Client: The target is bacterial ribonuclease H: MRKQVEIFTDGSCLGNPGPGGYGAILRYQQHEKSFSGGYRLTTNNRMELMAAIVSLEALKEPCDIVISTDSQYVRQGITQWIHNWKKRGWKTADKKPVKNVDLWQRLDSALSHHQIRWEWVKGHAGHPENERCDELARAAAGNPTQDDVGYKPE

The starting binder is a nanobody, numbered sequentially along its chain: EVQLVESGGGLVQPGGSLRLSCTTSTSILNFVYVGWYRQAPGKQRELVASISRRGRTSYADSMKGRFTISRDNARNTVFLEMNNLTTEDTAVYYCNAVMIGGGGYVDSYWGQGTQVTVSS

Structure prediction before any mutation:
Amino acid sequence: MRKQVEIFTDGSCLGNPGPGGYGAILRYQQHEKSFSGGYRLTTNNRMELMAAIVSLEALKEPCDIVISTDSQYVRQGITQWIHNWKKRGWKTADKKPVKNVDLWQRLDSALSHHQIRWEWVKGHAGHPENERCDELARAAAGNPTQDDVGYKPE
Amino acid sequence: EVQLVESGGGLVQPGGSLRLSCTTSTSILNFVYVGWYRQAPGKQRELVASISRRGRTSYADSMKGRFTISRDNARNTVFLEMNNLTTEDTAVYYCNAVMIGGGGYVDSYWGQGTQVTVSS
Repeated sequence: MRKQVEIFTDGSCLGNPGPGGYGAILRYQQHEKSFSGGYRLTTNNRMELMAAIVSLEALKEPCDIVISTDSQYVRQGITQWIHNWKKRGWKTADKKPVKNVDLWQRLDSALSHHQIRWEWVKGHAGHPENERCDELARAAAGNPTQDDVGYKPE
Repeated sequence: EVQLVESGGGLVQPGGSLRLSCTTSTSILNFVYVGWYRQAPGKQRELVASISRRGRTSYADSMKGRFTISRDNARNTVFLEMNNLTTEDTAVYYCNAVMIGGGGYVDSYWGQGTQVTVSS
């Protein structure tokens, strides 16, 4: 029987692009583990992706997972774009590389071992776990310790 | 070393009120958020309320309207005011504080808990 796991995520970025951070909470029964990371130059969309990636990669076995995010970018990627991206070798219809392809490929790989249900939340209000993720993301963005080496400014 | 000390628990009659305090050994502004959890006998520990460094408060749905979280930054203390208590509120109440520590890791600290008993 697979473990039933909840993941809550949020990303933040000052200036966008600029200093950014992610926050995530992984919950199994009464146990919670929090994740955070701050990056000196990144984007909000990259931090939204990173929150999901880091929490998924922390799991050591296949799980049944509910992931909550308020990111429209992640929602559209997961529900609308990723099938065609994979079919086209991770290129857009204009044959340009998909933006943030490094993180999308990493997310796709991290998802592949689990049974995933996405919860698309509207903002943070009324979602205490996502509110805490927002606070972690903002704190990390305010004191970033890492470089987002995959971020390529245009 | 970060230490959290809870106080203010005790025995109270139904309909009564209590104010819990959590005093931290370091500046309360070092934490990303501070929260109150509770654990009733035979139940899992649950979030009651939290307050962030920015002053944002958050409450579990069942506590909204009866409980108030607040802080005094000068005294490094977070409060939980509990009103209109019922026997369902009987539990050990724990203070929890979360920070991004050295090396960028998330560190979580817990107090020892304070007993609240609501009984006739």

Consultant: All structures and outcomes here are computational predictions, and none has been measured.

Client: What does V32Q do in the binder's CDR1?

Consultant: It is predicted to be severely damaging. Val32 rests against the target's helical Glu135, Leu136 and Ala139, whereas the mutant has no reliable pose. A longer, polar side chain probably suits that largely nonpolar patch poorly.

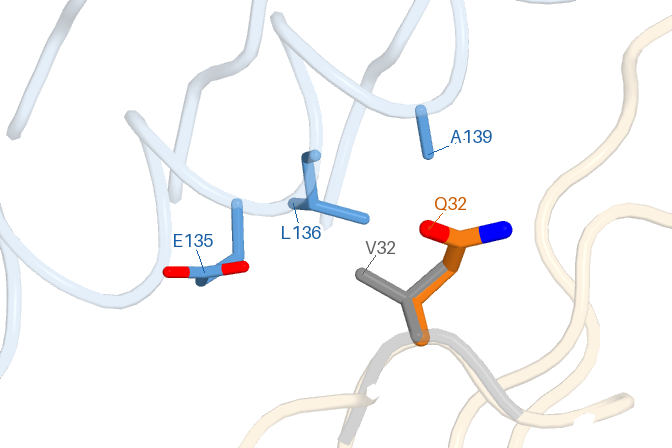
V32Q overlaid on the earlier pose near Glu135, Leu136 and Ala139, with the old side chain gray, the new one orange and target residues blue. In every panel, a dashed line is a polar contact in that particular model; the text goes by what most predictions agree on, which may be fewer bonds.

Client: And R56W, in CDR2?

Consultant: Predicted affinity falls steeply. Arg56 lies against the target's Glu131 and forms a salt bridge with Asp134. With tryptophan the placement becomes uncertain, perhaps because a bulky, rigid ring is hard to accommodate beside these acids.

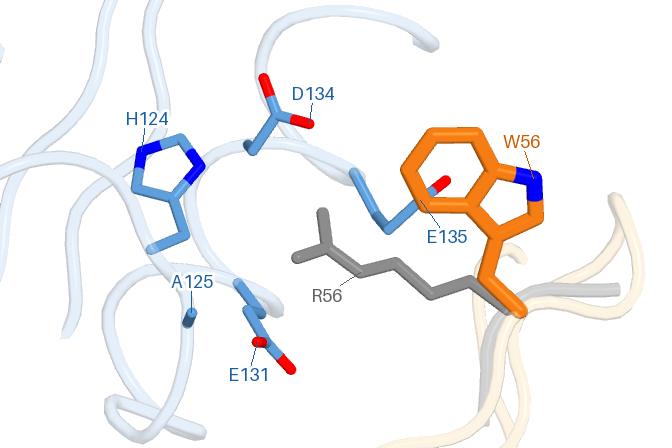
R56W with target residues Glu131, Asp134 and Glu135.

Client: What about R53V+R56S+I100F?

Consultant: That mutant is far inferior by the score. In the incumbent, CDR2's Arg53 grazes the target's Ala139, Arg56 pairs with Asp134, and CDR3's Ile100 covers Ala139 and Ala140. Phenylalanine might crowd those alanines, but with three mutations and no dependable pose, the cause stays open.

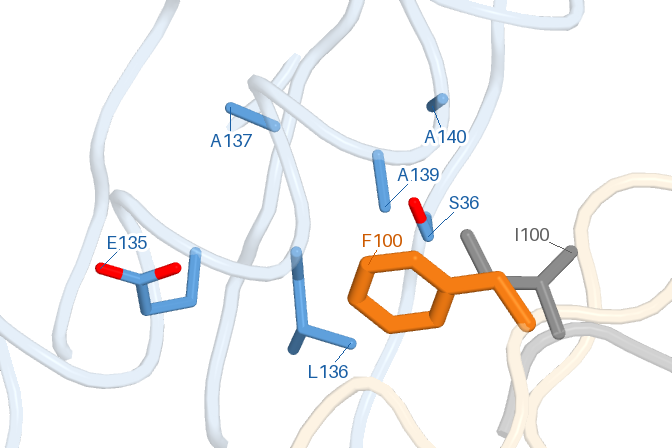
I100F overlaid on the earlier pose near target residues Leu136, Ala139 and Ala140.

Client: How does S52T+Y59N+V106F fare?

Consultant: Predicted affinity drops sharply, and no convincing complex emerges. In CDR2, Ser52 sits against the target's Glu135 and Tyr59 brushes Pro128, while CDR3's Val106 lies on the strand from Ser34 to Ser36. Extra bulk at 52 or 106 could be responsible, though neither is isolated.

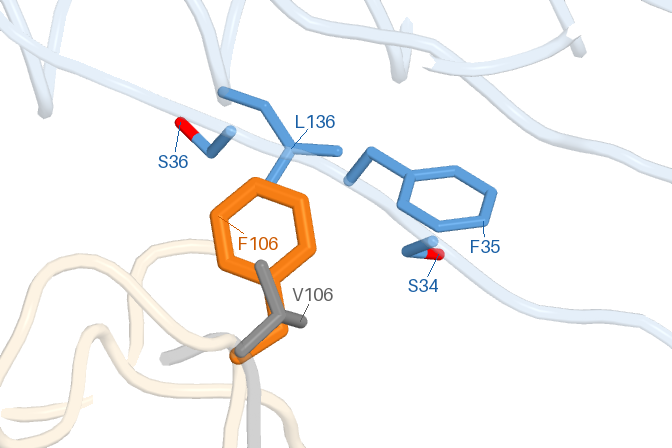
V106F overlaid on the earlier pose beside target residues Ser34, Phe35, Ser36 and Leu136.

Client: Suppose CDR2 takes S50T+S52V+S58M.

Consultant: The combination is predicted to be very damaging. These serines respectively skim the target's Arg132, press against Glu135 and hydrogen-bond to Glu131. The mutant cannot be placed with confidence. Larger, greasier side chains plausibly suit this charged surface less well, but I can't single one out.

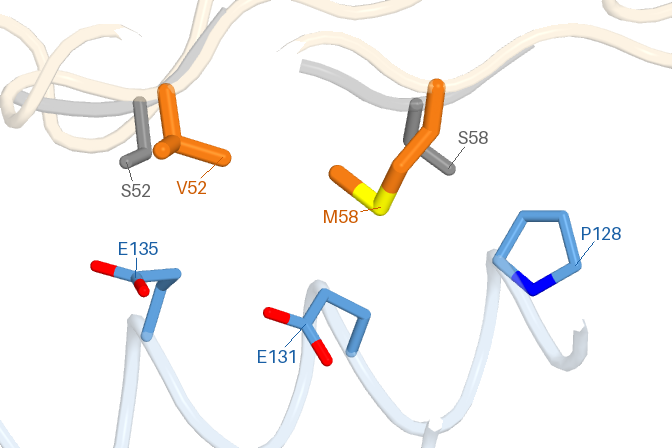
S58M and S52V with target residues Pro128, Glu131 and Glu135.

Client: What happens with R54Y, also in CDR2?

Consultant: By the score it is much inferior. Arg54 makes salt bridges to the target's Asp134 and Glu135, while lying against the similarly charged Arg138. Tyrosine leaves the pose unresolved, suggesting that attraction to the acids outweighs repulsion from Arg138.

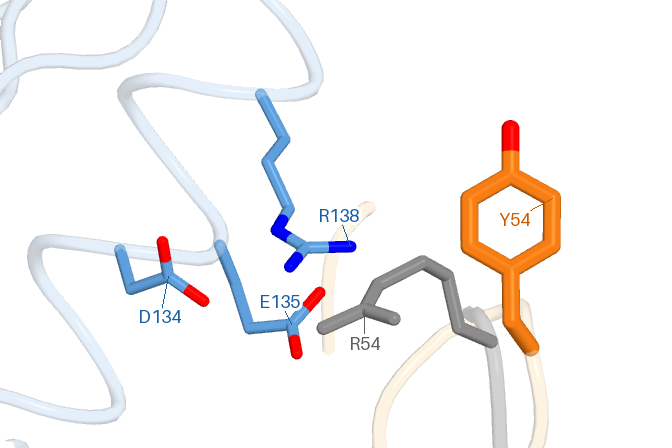
R54Y with target residues Asp134, Glu135 and Arg138.

Client: And S50G alone?

Consultant: Predicted affinity falls a long way. The binder's Ser50 only just reaches the target's Arg132, yet glycine gives no trustworthy pose. So slight a contact doesn't explain this; losing the hydroxyl or loosening the backbone might.

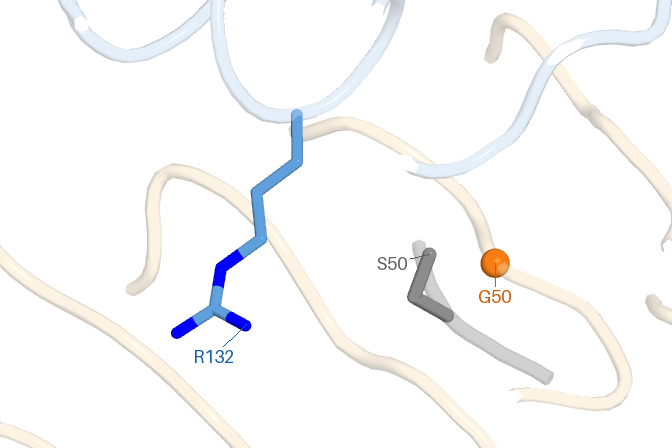
S50G beside the target's Arg132.

Client: What of V98A, in CDR3?

Consultant: It is predicted to be advantageous, and becomes the incumbent. Val98 grazes the target's Leu136, while alanine has no lasting contact. Elsewhere, the binder's Gly104 gains a backbone-to-backbone hydrogen bond with the target's Ser36. The smaller side chain may let CDR3 settle against that strand.

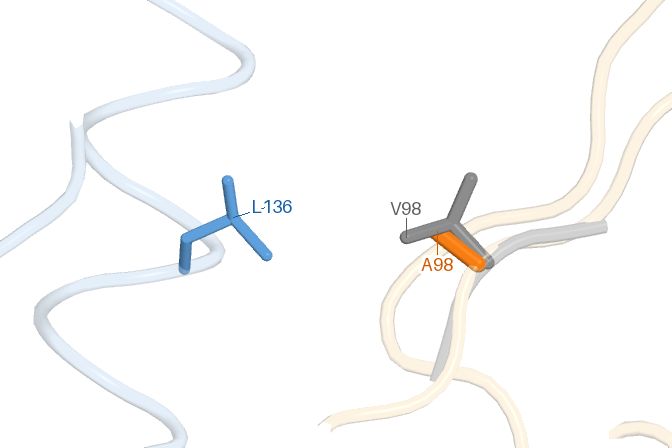
V98A beside the target's Leu136.

Client: With Ala98 in place, what does V106S do?

Consultant: It is far inferior by the score. The binder's Val106 now nestles between the target's Ser34, Phe35 and Ser36 and the helical Leu136. Serine yields no credible pose, probably because it supplies too little nonpolar surface there.

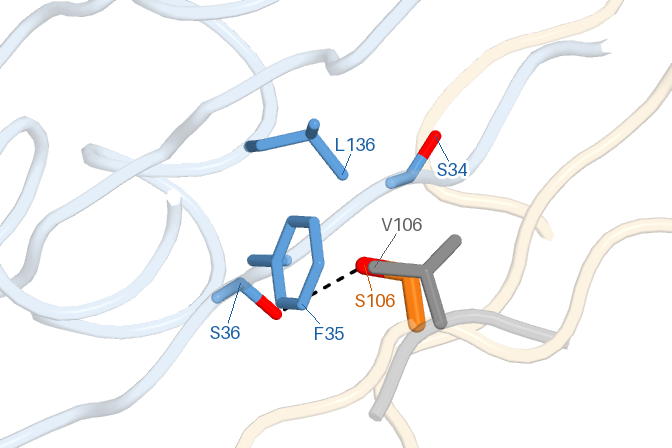
V106S with target residues Ser34, Phe35, Ser36 and Leu136.

Client: How about S52Q?

Consultant: This mutation is predicted to be highly damaging. The incumbent's Ser52 both touches and hydrogen-bonds to the target's Glu135, while the mutant's placement is doubtful. Glutamine can also donate hydrogen bonds, but may be too long for this spot.

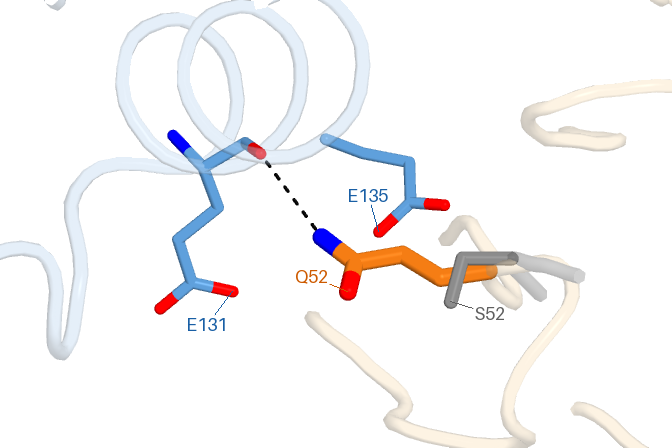
S52Q with target residues Glu131 and Glu135.

Client: And V106T?

Consultant: Predicted affinity plunges. Threonine is close to valine in shape, yet no reliable pose preserves the contacts with the target's strand and Leu136. Since it swaps just a methyl for a hydroxyl, I infer that this position needs nonpolar character as well as fit.

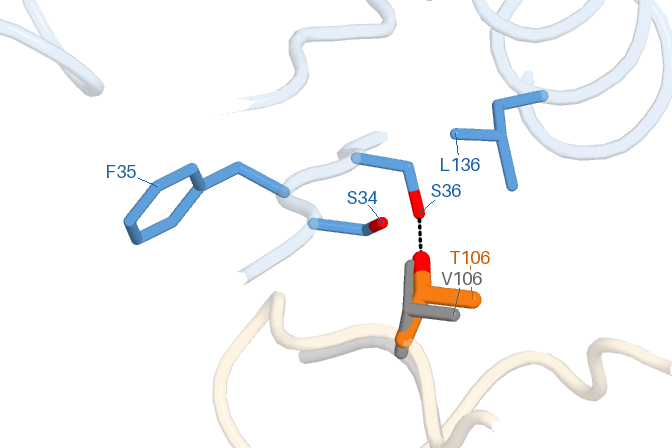
V106T with target residues Ser34, Phe35, Ser36 and Leu136.

Client: What does R56A give?

Consultant: It is superior by the score and takes over as incumbent. Arg56 has salt bridges to the target's Asp134 and Glu135 and leans on Glu131; alanine merely brushes the two glutamates. The binder's Ser58 also loses its hydrogen bond to Glu131. However, framework Leu47 now meets the target's Glu129, and Ser50 and CDR3's Asn96 both hydrogen-bond to Arg132. A small side chain may let the binder reseat, whereas tryptophan may simply obstruct it.

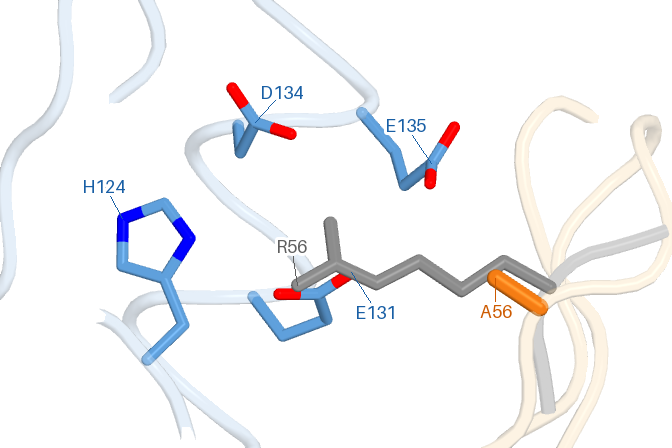
R56A with target residues Glu131, Asp134 and Glu135.

Client: On that background, how is R54L+Y59W+G104A?

Consultant: It is predicted to be strongly damaging, with no settled pose. The incumbent's Arg54 pairs with the target's Glu135, Tyr59 skims Gly126 and Pro128, and Gly104 lightly touches Phe35 and Ser36. Losing the charge at 54 would fit the R54Y result, but either other mutation could contribute.

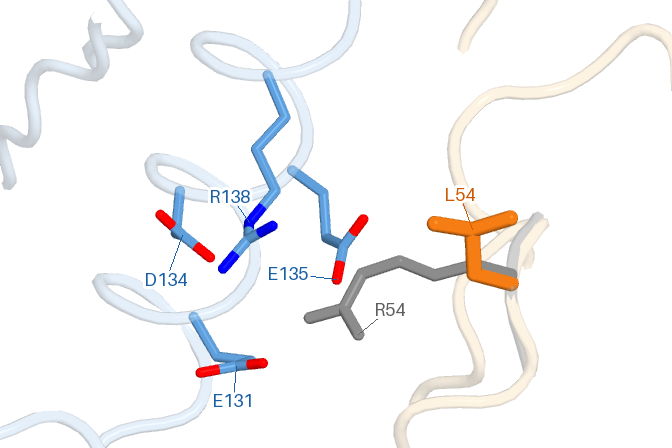
R54L overlaid on the earlier pose near target residues Asp134, Glu135 and Arg138.

Client: What about G35D, in CDR1?

Consultant: Predicted affinity falls drastically. The binder's Gly35 has only glancing contact with the target's Arg132. Aspartate could in principle pair with that arginine, but the model finds no secure arrangement. There may be too little room, or the charge may be buried unfavorably.

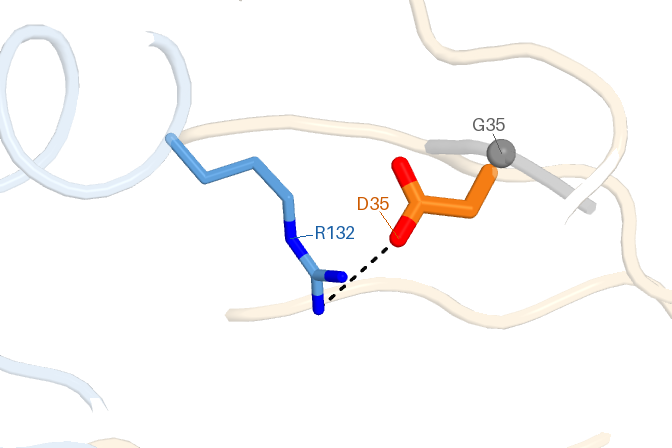
G35D beside the target's Arg132.

Client: And A56R+G102S+Y105G?

Consultant: Together they are predicted to be advantageous, and the incumbent now carries all three. Where Ala56 grazes the target's Glu131, the restored arginine forms a salt bridge with it, despite nearby Arg138. In CDR3, position 102 has no persistent contact before or after, and removing Tyr105 gives up a faint touch on Ser36. Framework Tyr37 loses its hydrogen bond to the target's Arg132. Arginine's changed partner may help, but the CDR3 mutations could equally matter.

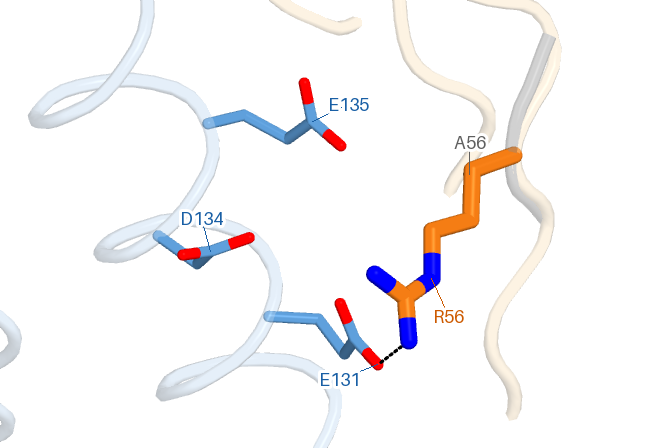
A56R with target residues Glu131, Asp134 and Glu135.

Client: How does G35R+S58R+I100V compare?

Consultant: It is markedly inferior by the score, and its pose is unreliable. The incumbent's Gly35 borders the target's Arg132, Ser58 rests on Pro128 and Glu131, and Ile100 covers Ala139 and Ala140. Crowding at 35 would agree with G35D, and arginine adds possible repulsion. Bulk at 58 or reduced reach at 100 might also contribute.

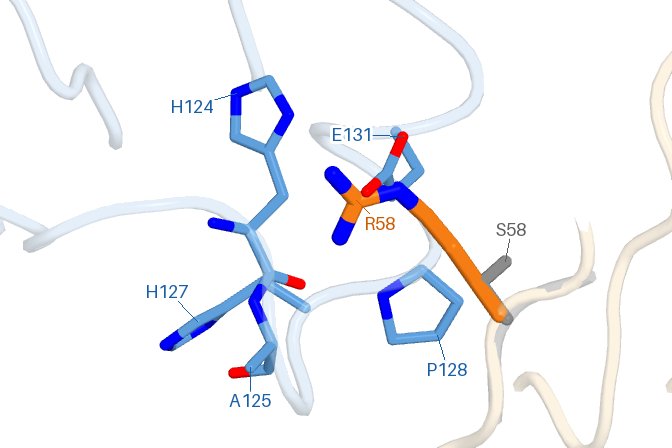
S58R overlaid on the earlier pose near target residues His127, Pro128 and Glu131.

Client: Which design is best overall?

Consultant: The one carrying V98A+G102S+Y105G, with Arg56 restored. It is far superior to the start by the score, and its interface is confidently predicted.

Its sequence is: EVQLVESGGGLVQPGGSLRLSCTTSTSILNFVYVGWYRQAPGKQRELVASISRRGRTSYADSMKGRFTISRDNARNTVFLEMNNLTTEDTAVYYCNAAMIGSGGGVDSYWGQGTQVTVSS

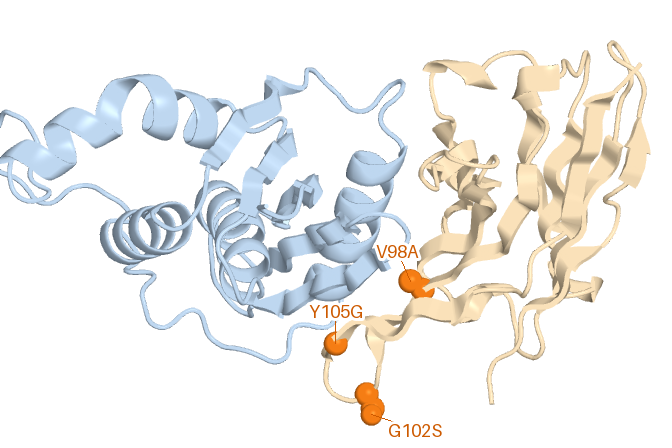
The final complex, with the target pale blue, the binder pale orange and side chains that differ from the start as orange spheres.

Client: So what does this target want from a binder?

Consultant: The predictions favor nonpolar contact with the helix around its Leu136 and the neighboring strand. The binder's Val32 and Tyr33 cover Leu136, Ile100 lies on Ala139 and Ala140, and Val106 spans strand and helix. Alanine is preferred to valine at 98.

On the charged part of the helix, they favor well-placed polar partners: Ser50 and Asn96 for the target's Arg132, and Ser52 and Arg54 for Glu135. Position 56 depends on context, with alanine favored in one background and arginine pairing with Glu131 in the best design. The framework helps too, with Leu47 against the target's Pro128, Glu129 and Arg132, Tyr37 hydrogen-bonding to Glu32, and Arg45 against Gln30.

They argue against polar replacements at binder positions 32 and 106, a long side chain at 52, losing Arg54's charge, tryptophan at 56, and glycine at 50. They also favor keeping Gly35, since even an apparently complementary charge fares poorly there.